# Minibinder design against Rhizobium orotate phosphoribosyltransferase

The target is orotate phosphoribosyltransferase from Rhizobium.

Target sequence: MAELIPAETEILAGLELGGIPLVTAISLEIGLPAAFVRKEAKTYGTCRAIEGQNVSGRRVTFIEDVITTGGAVKDAYHLALGEHAHILAVVCAIWRGDGAPTIQGLPELSVLPVYTKADLENAR

Starting binder sequence: SMLEWIRNLFIAFADTYLDMLEENGVSEKKKKEVKKKISKAFKKIKKTDSADKARKLFLDLLSSLQQ

All structures and outcomes here are computed predictions rather than measurements, and real binding may differ.

## Candidate 1

Tyrosine in place of Trp5 and leucine in place of Tyr17 make a poorer predicted binder than the starting design. Tyr5 trades contact with target Gly31 for hydrogen bonds to target Ser27 and nearby backbone. The new leucine, however, only grazes the target's Leu17, Ile20 and Pro21 patch, which Tyr17 covers. That loss may outweigh the new bonds. The starting sequence remains the working design.

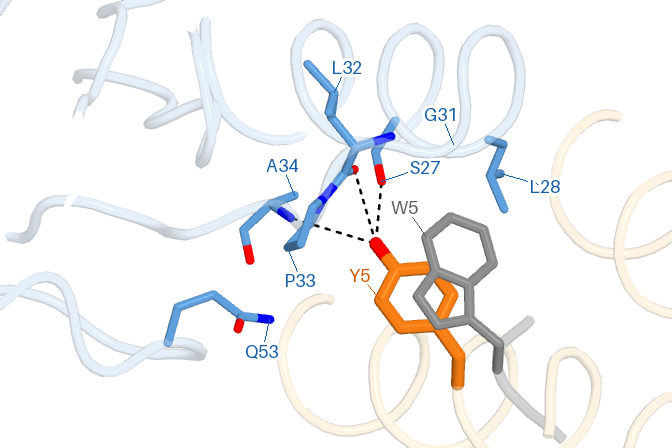
Tyrosine (orange) in place of Trp5 (gray), with target residues including Ser27, Gly31 and Pro33 in blue. In every panel, a dashed line is a polar contact in that particular model; the discussion ignores those that don't recur across predictions.

## Candidate 2

With glutamine in place of the binder's Asn24, predicted binding is about the same. Either amide rests against target Leu17, so the extra length seems to add nothing. Asn24 stays.

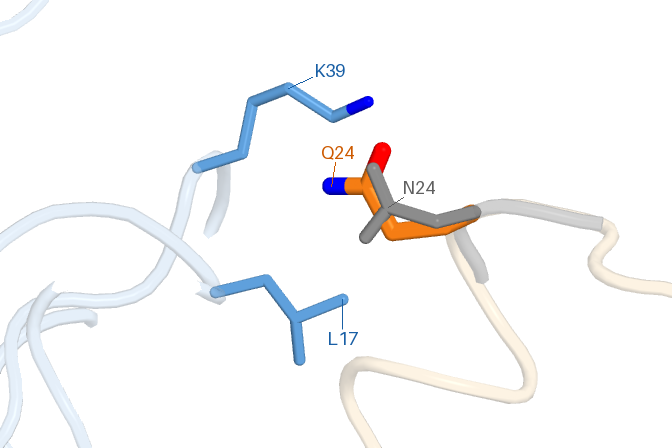
Glutamine in place of Asn24, with target Leu17 and Lys39.

## Candidate 3

The binder takes tryptophan in place of Thr16 and tyrosine in place of Glu23, and predicted binding is weaker. Trp16 gives up threonine's hydrogen bond to target Glu51, bonds to target Glu16 and spreads over target Leu17, Ile20 and Pro21, apparently displacing binder Tyr17. Tyr23 loses the salt bridge to target Arg38. Either mutation could be responsible.

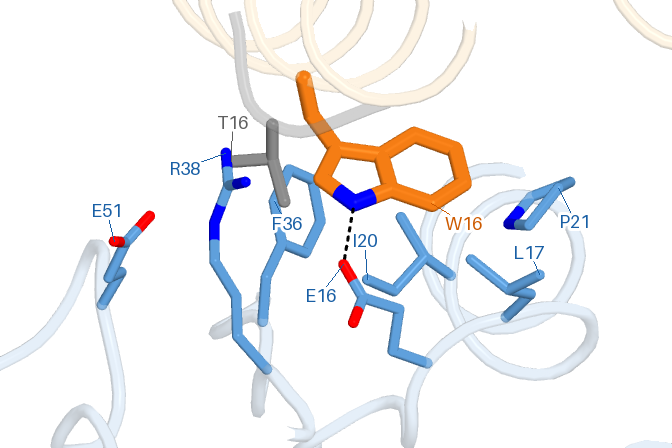
Tryptophan in place of Thr16, with target Glu16, Ile20, Phe36 and Glu51.

## Candidate 4

Glutamine in place of Leu21, together with arginine in place of Phe58, gives a far poorer predicted binder. In the working design, Leu21 meets target Leu17, and Phe58 lies against target Thr24 and Leu28. The candidate has no reliable placement on the target, perhaps because polar groups are costly to bury at these largely nonpolar sites.

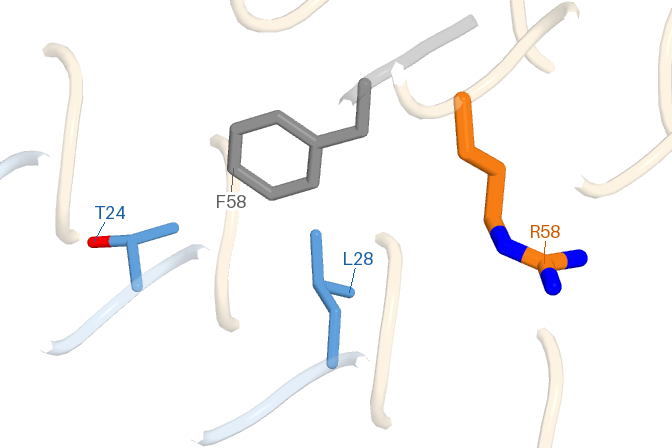
Arginine in place of Phe58, with target Thr24 and Leu28.

## Candidate 5

With histidine in place of Trp5 and valine in place of Leu62 in the binder, predicted binding weakens. His5 exchanges contact with target Gly31 for a hydrogen bond to target Ser27. The shorter Val62 reaches target Pro21 but no longer Thr24 or Ala25, and binder Phe13 also loses touch with that proline. Looser packing is a plausible cause, though neither mutation is tested alone.

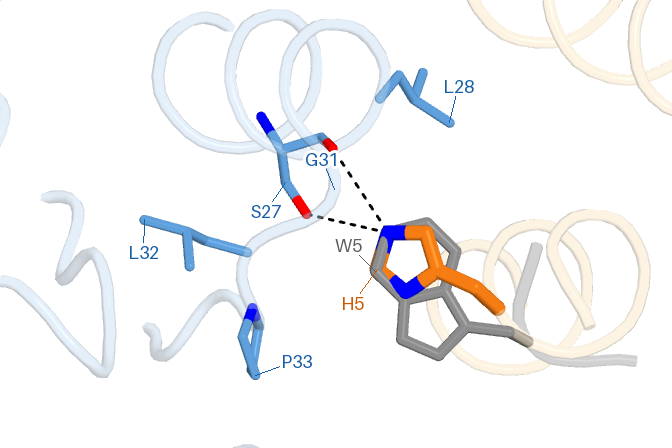
Histidine in place of Trp5, with target Ser27, Leu28 and Gly31.

## Candidate 6

Serine in place of the binder's Phe58 leaves predicted binding roughly unchanged. The ring contacts target Thr24 and Leu28, whereas serine only brushes Leu28, so the ring appears dispensable despite sitting at the interface. The working design keeps Phe58.

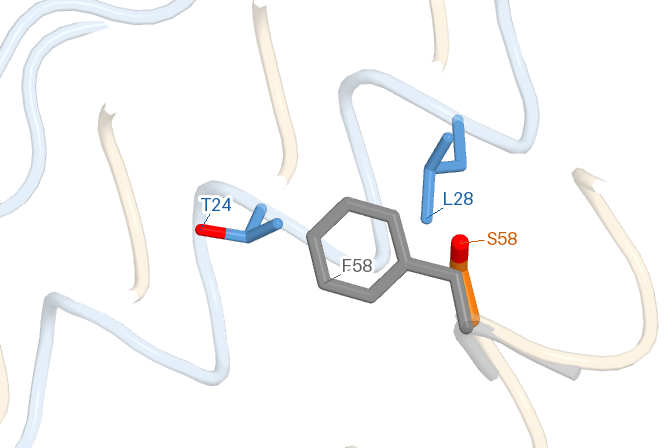
Serine in place of Phe58, with target Thr24 and Leu28.

## Candidate 7

Tryptophan in place of Tyr17 makes a poorer predicted binder. The larger ring still covers target Leu17, Ile20 and Pro21, but binder Leu21 loses its contact with target Leu17. The added bulk may disturb the fit one helical turn away.

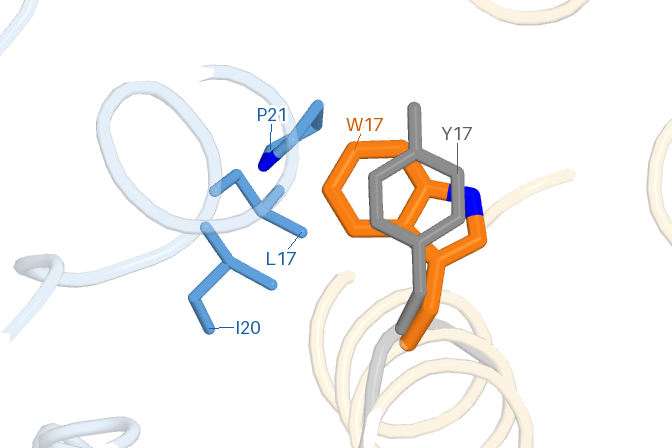
Tryptophan in place of Tyr17, with target Leu17, Ile20 and Pro21.

## Candidate 8

When the binder has glutamine in place of Tyr17, predicted binding is weaker. Glutamine leaves target Leu17 and only skims Ile20 and Pro21. Binder Met20 gains contact with target Arg38, and binder Asn24 hydrogen bonds to target Glu16, but these apparently cannot make up for the ring's nonpolar coverage.

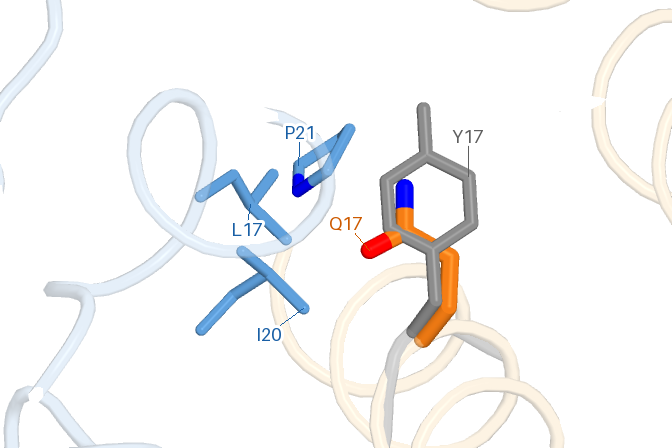
Glutamine in place of Tyr17, with target Leu17, Ile20 and Pro21.

## Candidate 9

This candidate carries tryptophan in place of Thr16 and isoleucine in place of Tyr17, and is a much poorer predicted binder. Its position on the target is too uncertain for contacts to be read. Losing threonine's hydrogen bond to target Glu51 along with the neighboring tyrosine ring may be more than this stretch of helix tolerates.

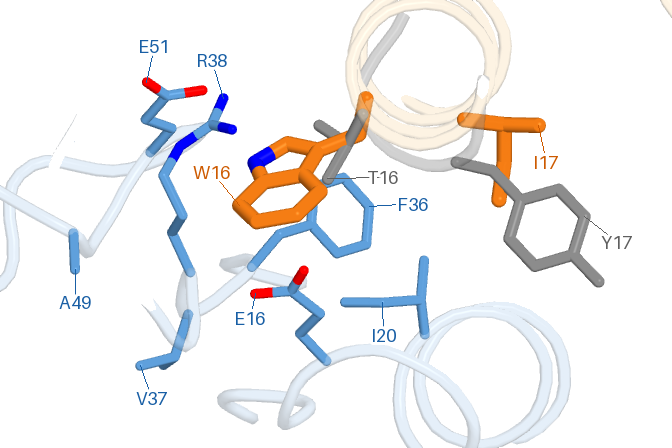
Tryptophan in place of Thr16 and isoleucine in place of Tyr17, with target Ile20, Phe36 and Glu51.

## Candidate 10

Phenylalanine in place of Tyr17 gives a comparable predicted binder. It retains the contacts with target Leu17, Ile20 and Pro21, suggesting that the ring does the work and the hydroxyl matters little. Tyr17 stays in the working design.

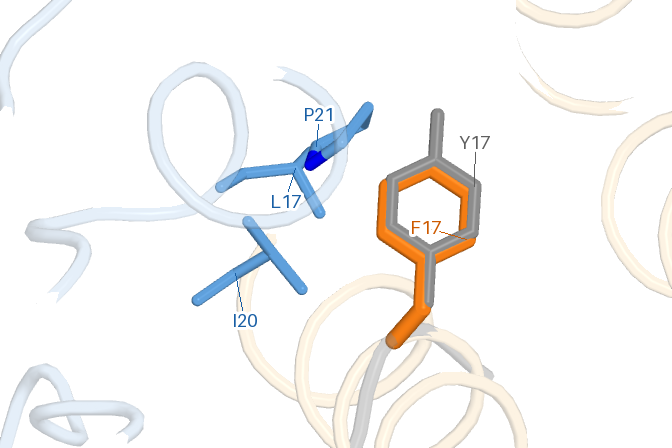
Phenylalanine in place of Tyr17, with target Leu17, Ile20 and Pro21.

## Candidate 11

With arginine in place of the binder's Tyr17, predicted binding is far weaker. No dependable arrangement of the complex emerges. The target's Leu17, Ile20 and Pro21 offer nothing to balance a positive charge, which probably makes arginine especially ill suited to replace the ring.

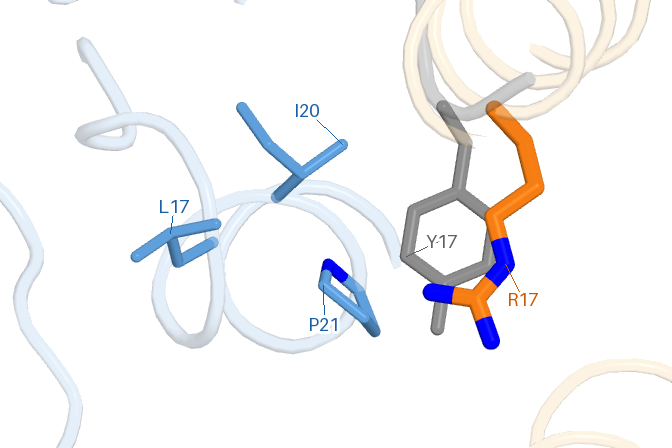
Arginine in place of Tyr17, with target Leu17, Ile20 and Pro21.

## Candidate 12

The binder takes phenylalanine in place of Leu9 and aspartate in place of Glu23, and predicted binding is stronger. Phe9 keeps leucine's contacts with target Thr24 and Leu28 and extends to Ser27 and Ala34. Asp23 preserves the salt bridge to target Arg38, although it sits near the like charge of target Glu16.

Elsewhere, binder Met20 reaches target Arg38 and binder Asn24 hydrogen bonds to target Glu16 and Lys39, while binder Trp5 and Ile6 lose their respective contacts with target Gly31 and Leu28. The gain could come from fuller packing, the rearranged polar contacts or both. Both mutations enter the working design.

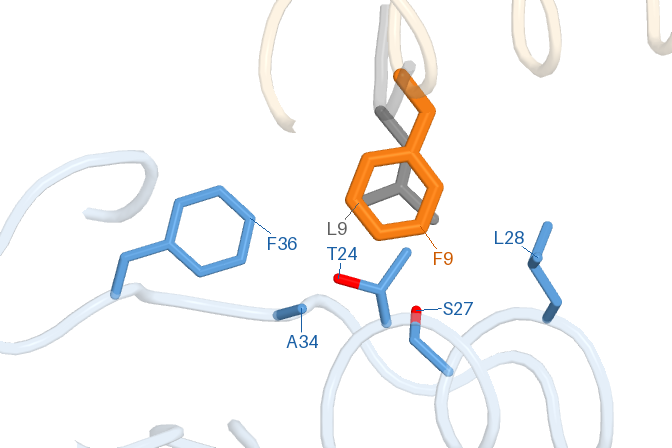
Phenylalanine in place of Leu9, with target Thr24, Ser27, Leu28 and Ala34.

## Candidate 13

Tryptophan in place of Phe9 and leucine in place of Phe58 make a far poorer predicted binder than the new working design. Both phenylalanines contact target Thr24 and Leu28, and without them the binder cannot be placed reliably. Since position 58 accepts serine in the starting design, an oversized Trp9 is the likelier cause, though this is not isolated.

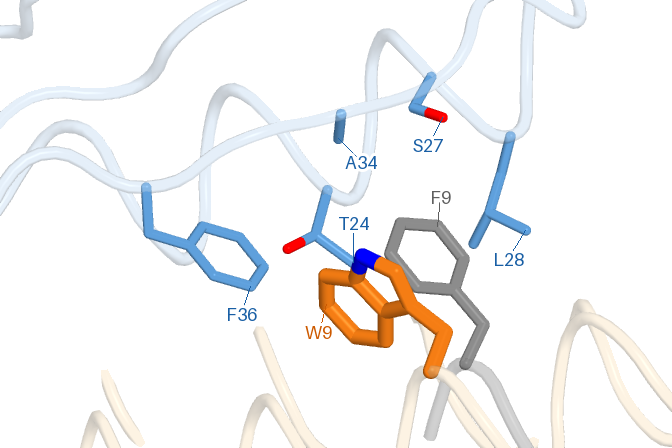
Tryptophan in place of Phe9, with target Thr24, Ser27, Leu28 and Ala34.

## Candidate 14

With arginine in place of Phe9 and serine in place of Phe13 in the binder, predicted binding is much weaker. The modelled complex is too uncertain to interpret. The mutations remove neighboring rings that meet around target Thr24, probably stripping away the nonpolar center of the interface.

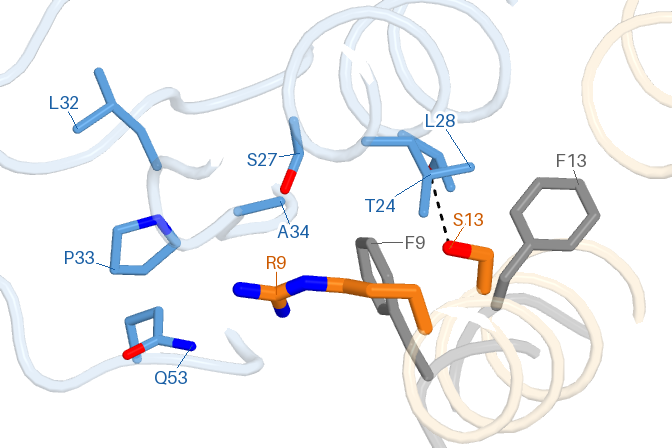
Arginine in place of Phe9 and serine in place of Phe13, with target Thr24, Ser27 and Leu28.

## Candidate 15

Methionine in place of the binder's Leu21 makes little difference to predicted binding. Either nonpolar side chain meets target Leu17. A salt bridge appears between binder Asp23 and target Lys42 without evident benefit, and Leu21 stays.

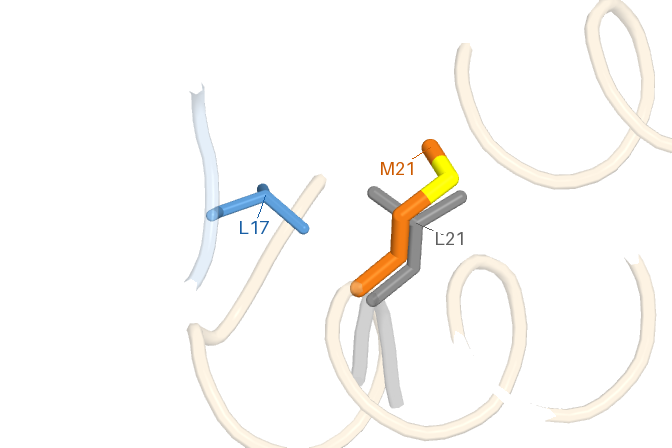
Methionine in place of Leu21, with target Leu17.

## Candidate 16

Isoleucine in place of Phe13, paired with tyrosine in place of Asn24, yields a much poorer predicted binder. Ile13 touches target Thr24 and Phe36 but loses the ring's reach to Ile20 and Pro21. Tyr24 leans against target Glu16 and Leu17, giving up the hydrogen bonds to Glu16 and Lys39. Binder Asp19 also loses its salt bridge to target Arg38. Together these losses seem to outweigh any relief from binder Asp23 no longer lying near target Glu16.

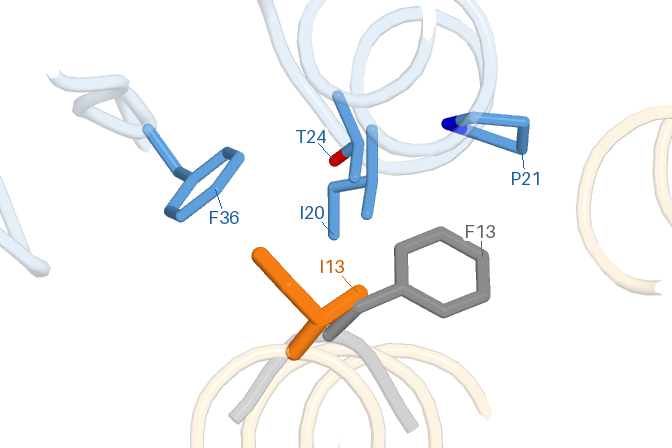
Isoleucine in place of Phe13, with target Ile20, Pro21, Thr24 and Phe36.

## Candidate 17

With glutamate in place of the binder's Lys53, predicted binding holds about level. Neither residue makes lasting contact with the target, which likely explains why the charge reversal is tolerated. It is not carried forward.

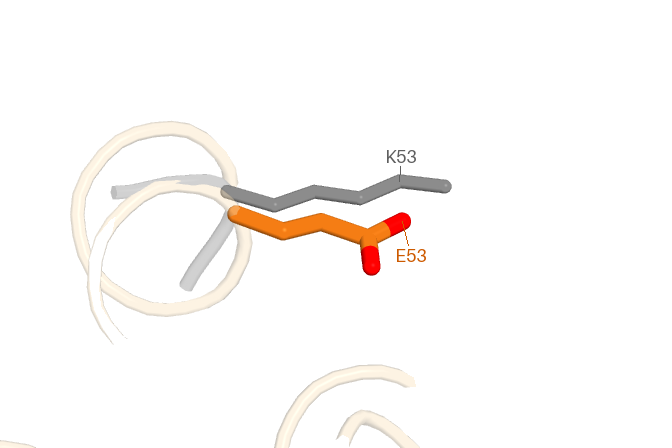
Glutamate in place of Lys53, with no target residue near enough to show.

## Candidate 18

This candidate has leucine in place of Phe13 and leucine in place of Arg55, and is a far poorer predicted binder. In the working design, Phe13 covers target Ile20, Pro21 and Thr24, and Arg55 hydrogen bonds to the backbone of target Leu28. Leucine supplies neither a ring nor a side-chain donor, but without a trustworthy model of the complex, the contacts cannot show which loss matters more.

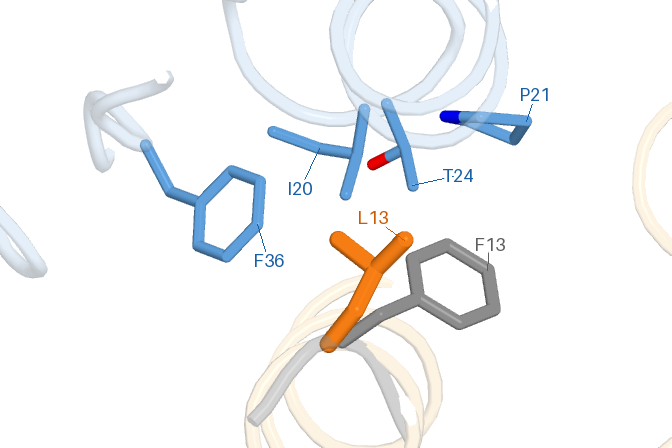
Leucine in place of Phe13, overlaid on the working design's pose, with target Ile20, Pro21, Thr24 and Phe36.

## Candidate 19

Glutamate in place of Trp5 makes a better predicted binder. In the working design Trp5 only grazes target Ser27 and Leu28, and Glu5 has no persistent target contact, so contacts do not explain the gain. Glutamate may simply suit an exposed site near a helix's amino terminus better than a large ring does. The mutation is kept.

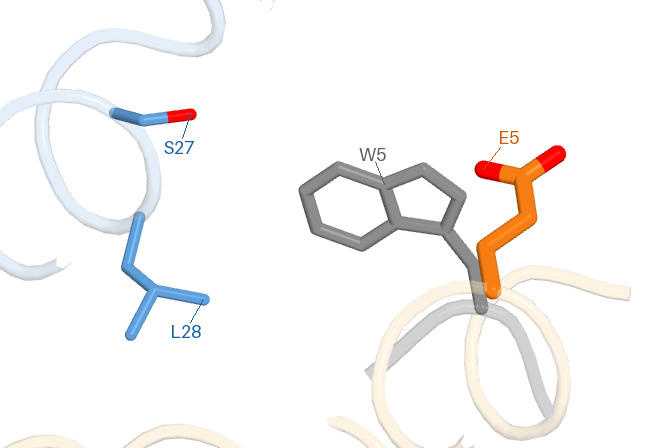
Glutamate in place of Trp5, with target Ser27 and Leu28.

## The final design

Candidate 19 is the best design overall, with glutamate in place of Trp5, phenylalanine in place of Leu9 and aspartate in place of Glu23. It is a far better predicted binder than the starting design, and its interface is modelled with confidence.

Final binder sequence: SMLEEIRNFFIAFADTYLDMLEDNGVSEKKKKEVKKKISKAFKKIKKTDSADKARKLFLDLLSSLQQ

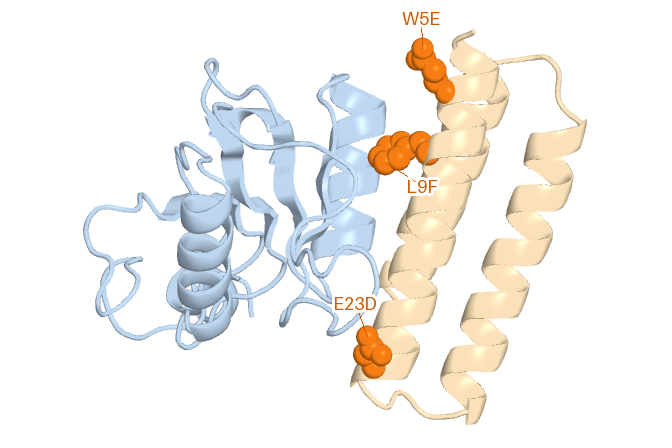
The final complex, with the target in pale blue, the binder in pale orange and its mutated side chains as orange spheres.

## What this target wants from a binder

The predictions favor a row of aromatic rings at binder positions 9, 13 and 17 on the first helix, covering the target from Leu17 to Leu28. The evidence is clearest at 17, where tyrosine and phenylalanine serve about equally and tryptophan, glutamine and especially arginine fare worse. Phenylalanine is favored at 9 and 13, though only paired mutations test these sites.

Around the rings, the modelled interface uses binder Thr16 against target Phe36, binder Met20 against target Leu17 and Ile20, and leucine or methionine at binder position 21. On the third helix, Arg55, Leu59 and Leu62 line the target helix from Pro21 to Glu29, while Phe58 can shrink to serine, at least in the starting design. At the polar edge, the predictions favor acidic binder residues at 19 and 23 facing target Arg38, and an amide at 24 near target Glu16 and Lys39. Once Phe9 and Asp23 are present, binder position 5 does better with glutamate than with tryptophan.

The changes to avoid, as far as these predictions go, are putting charged or small polar side chains in the aromatic row, swapping its rings for aliphatic side chains, and crowding it with tryptophan.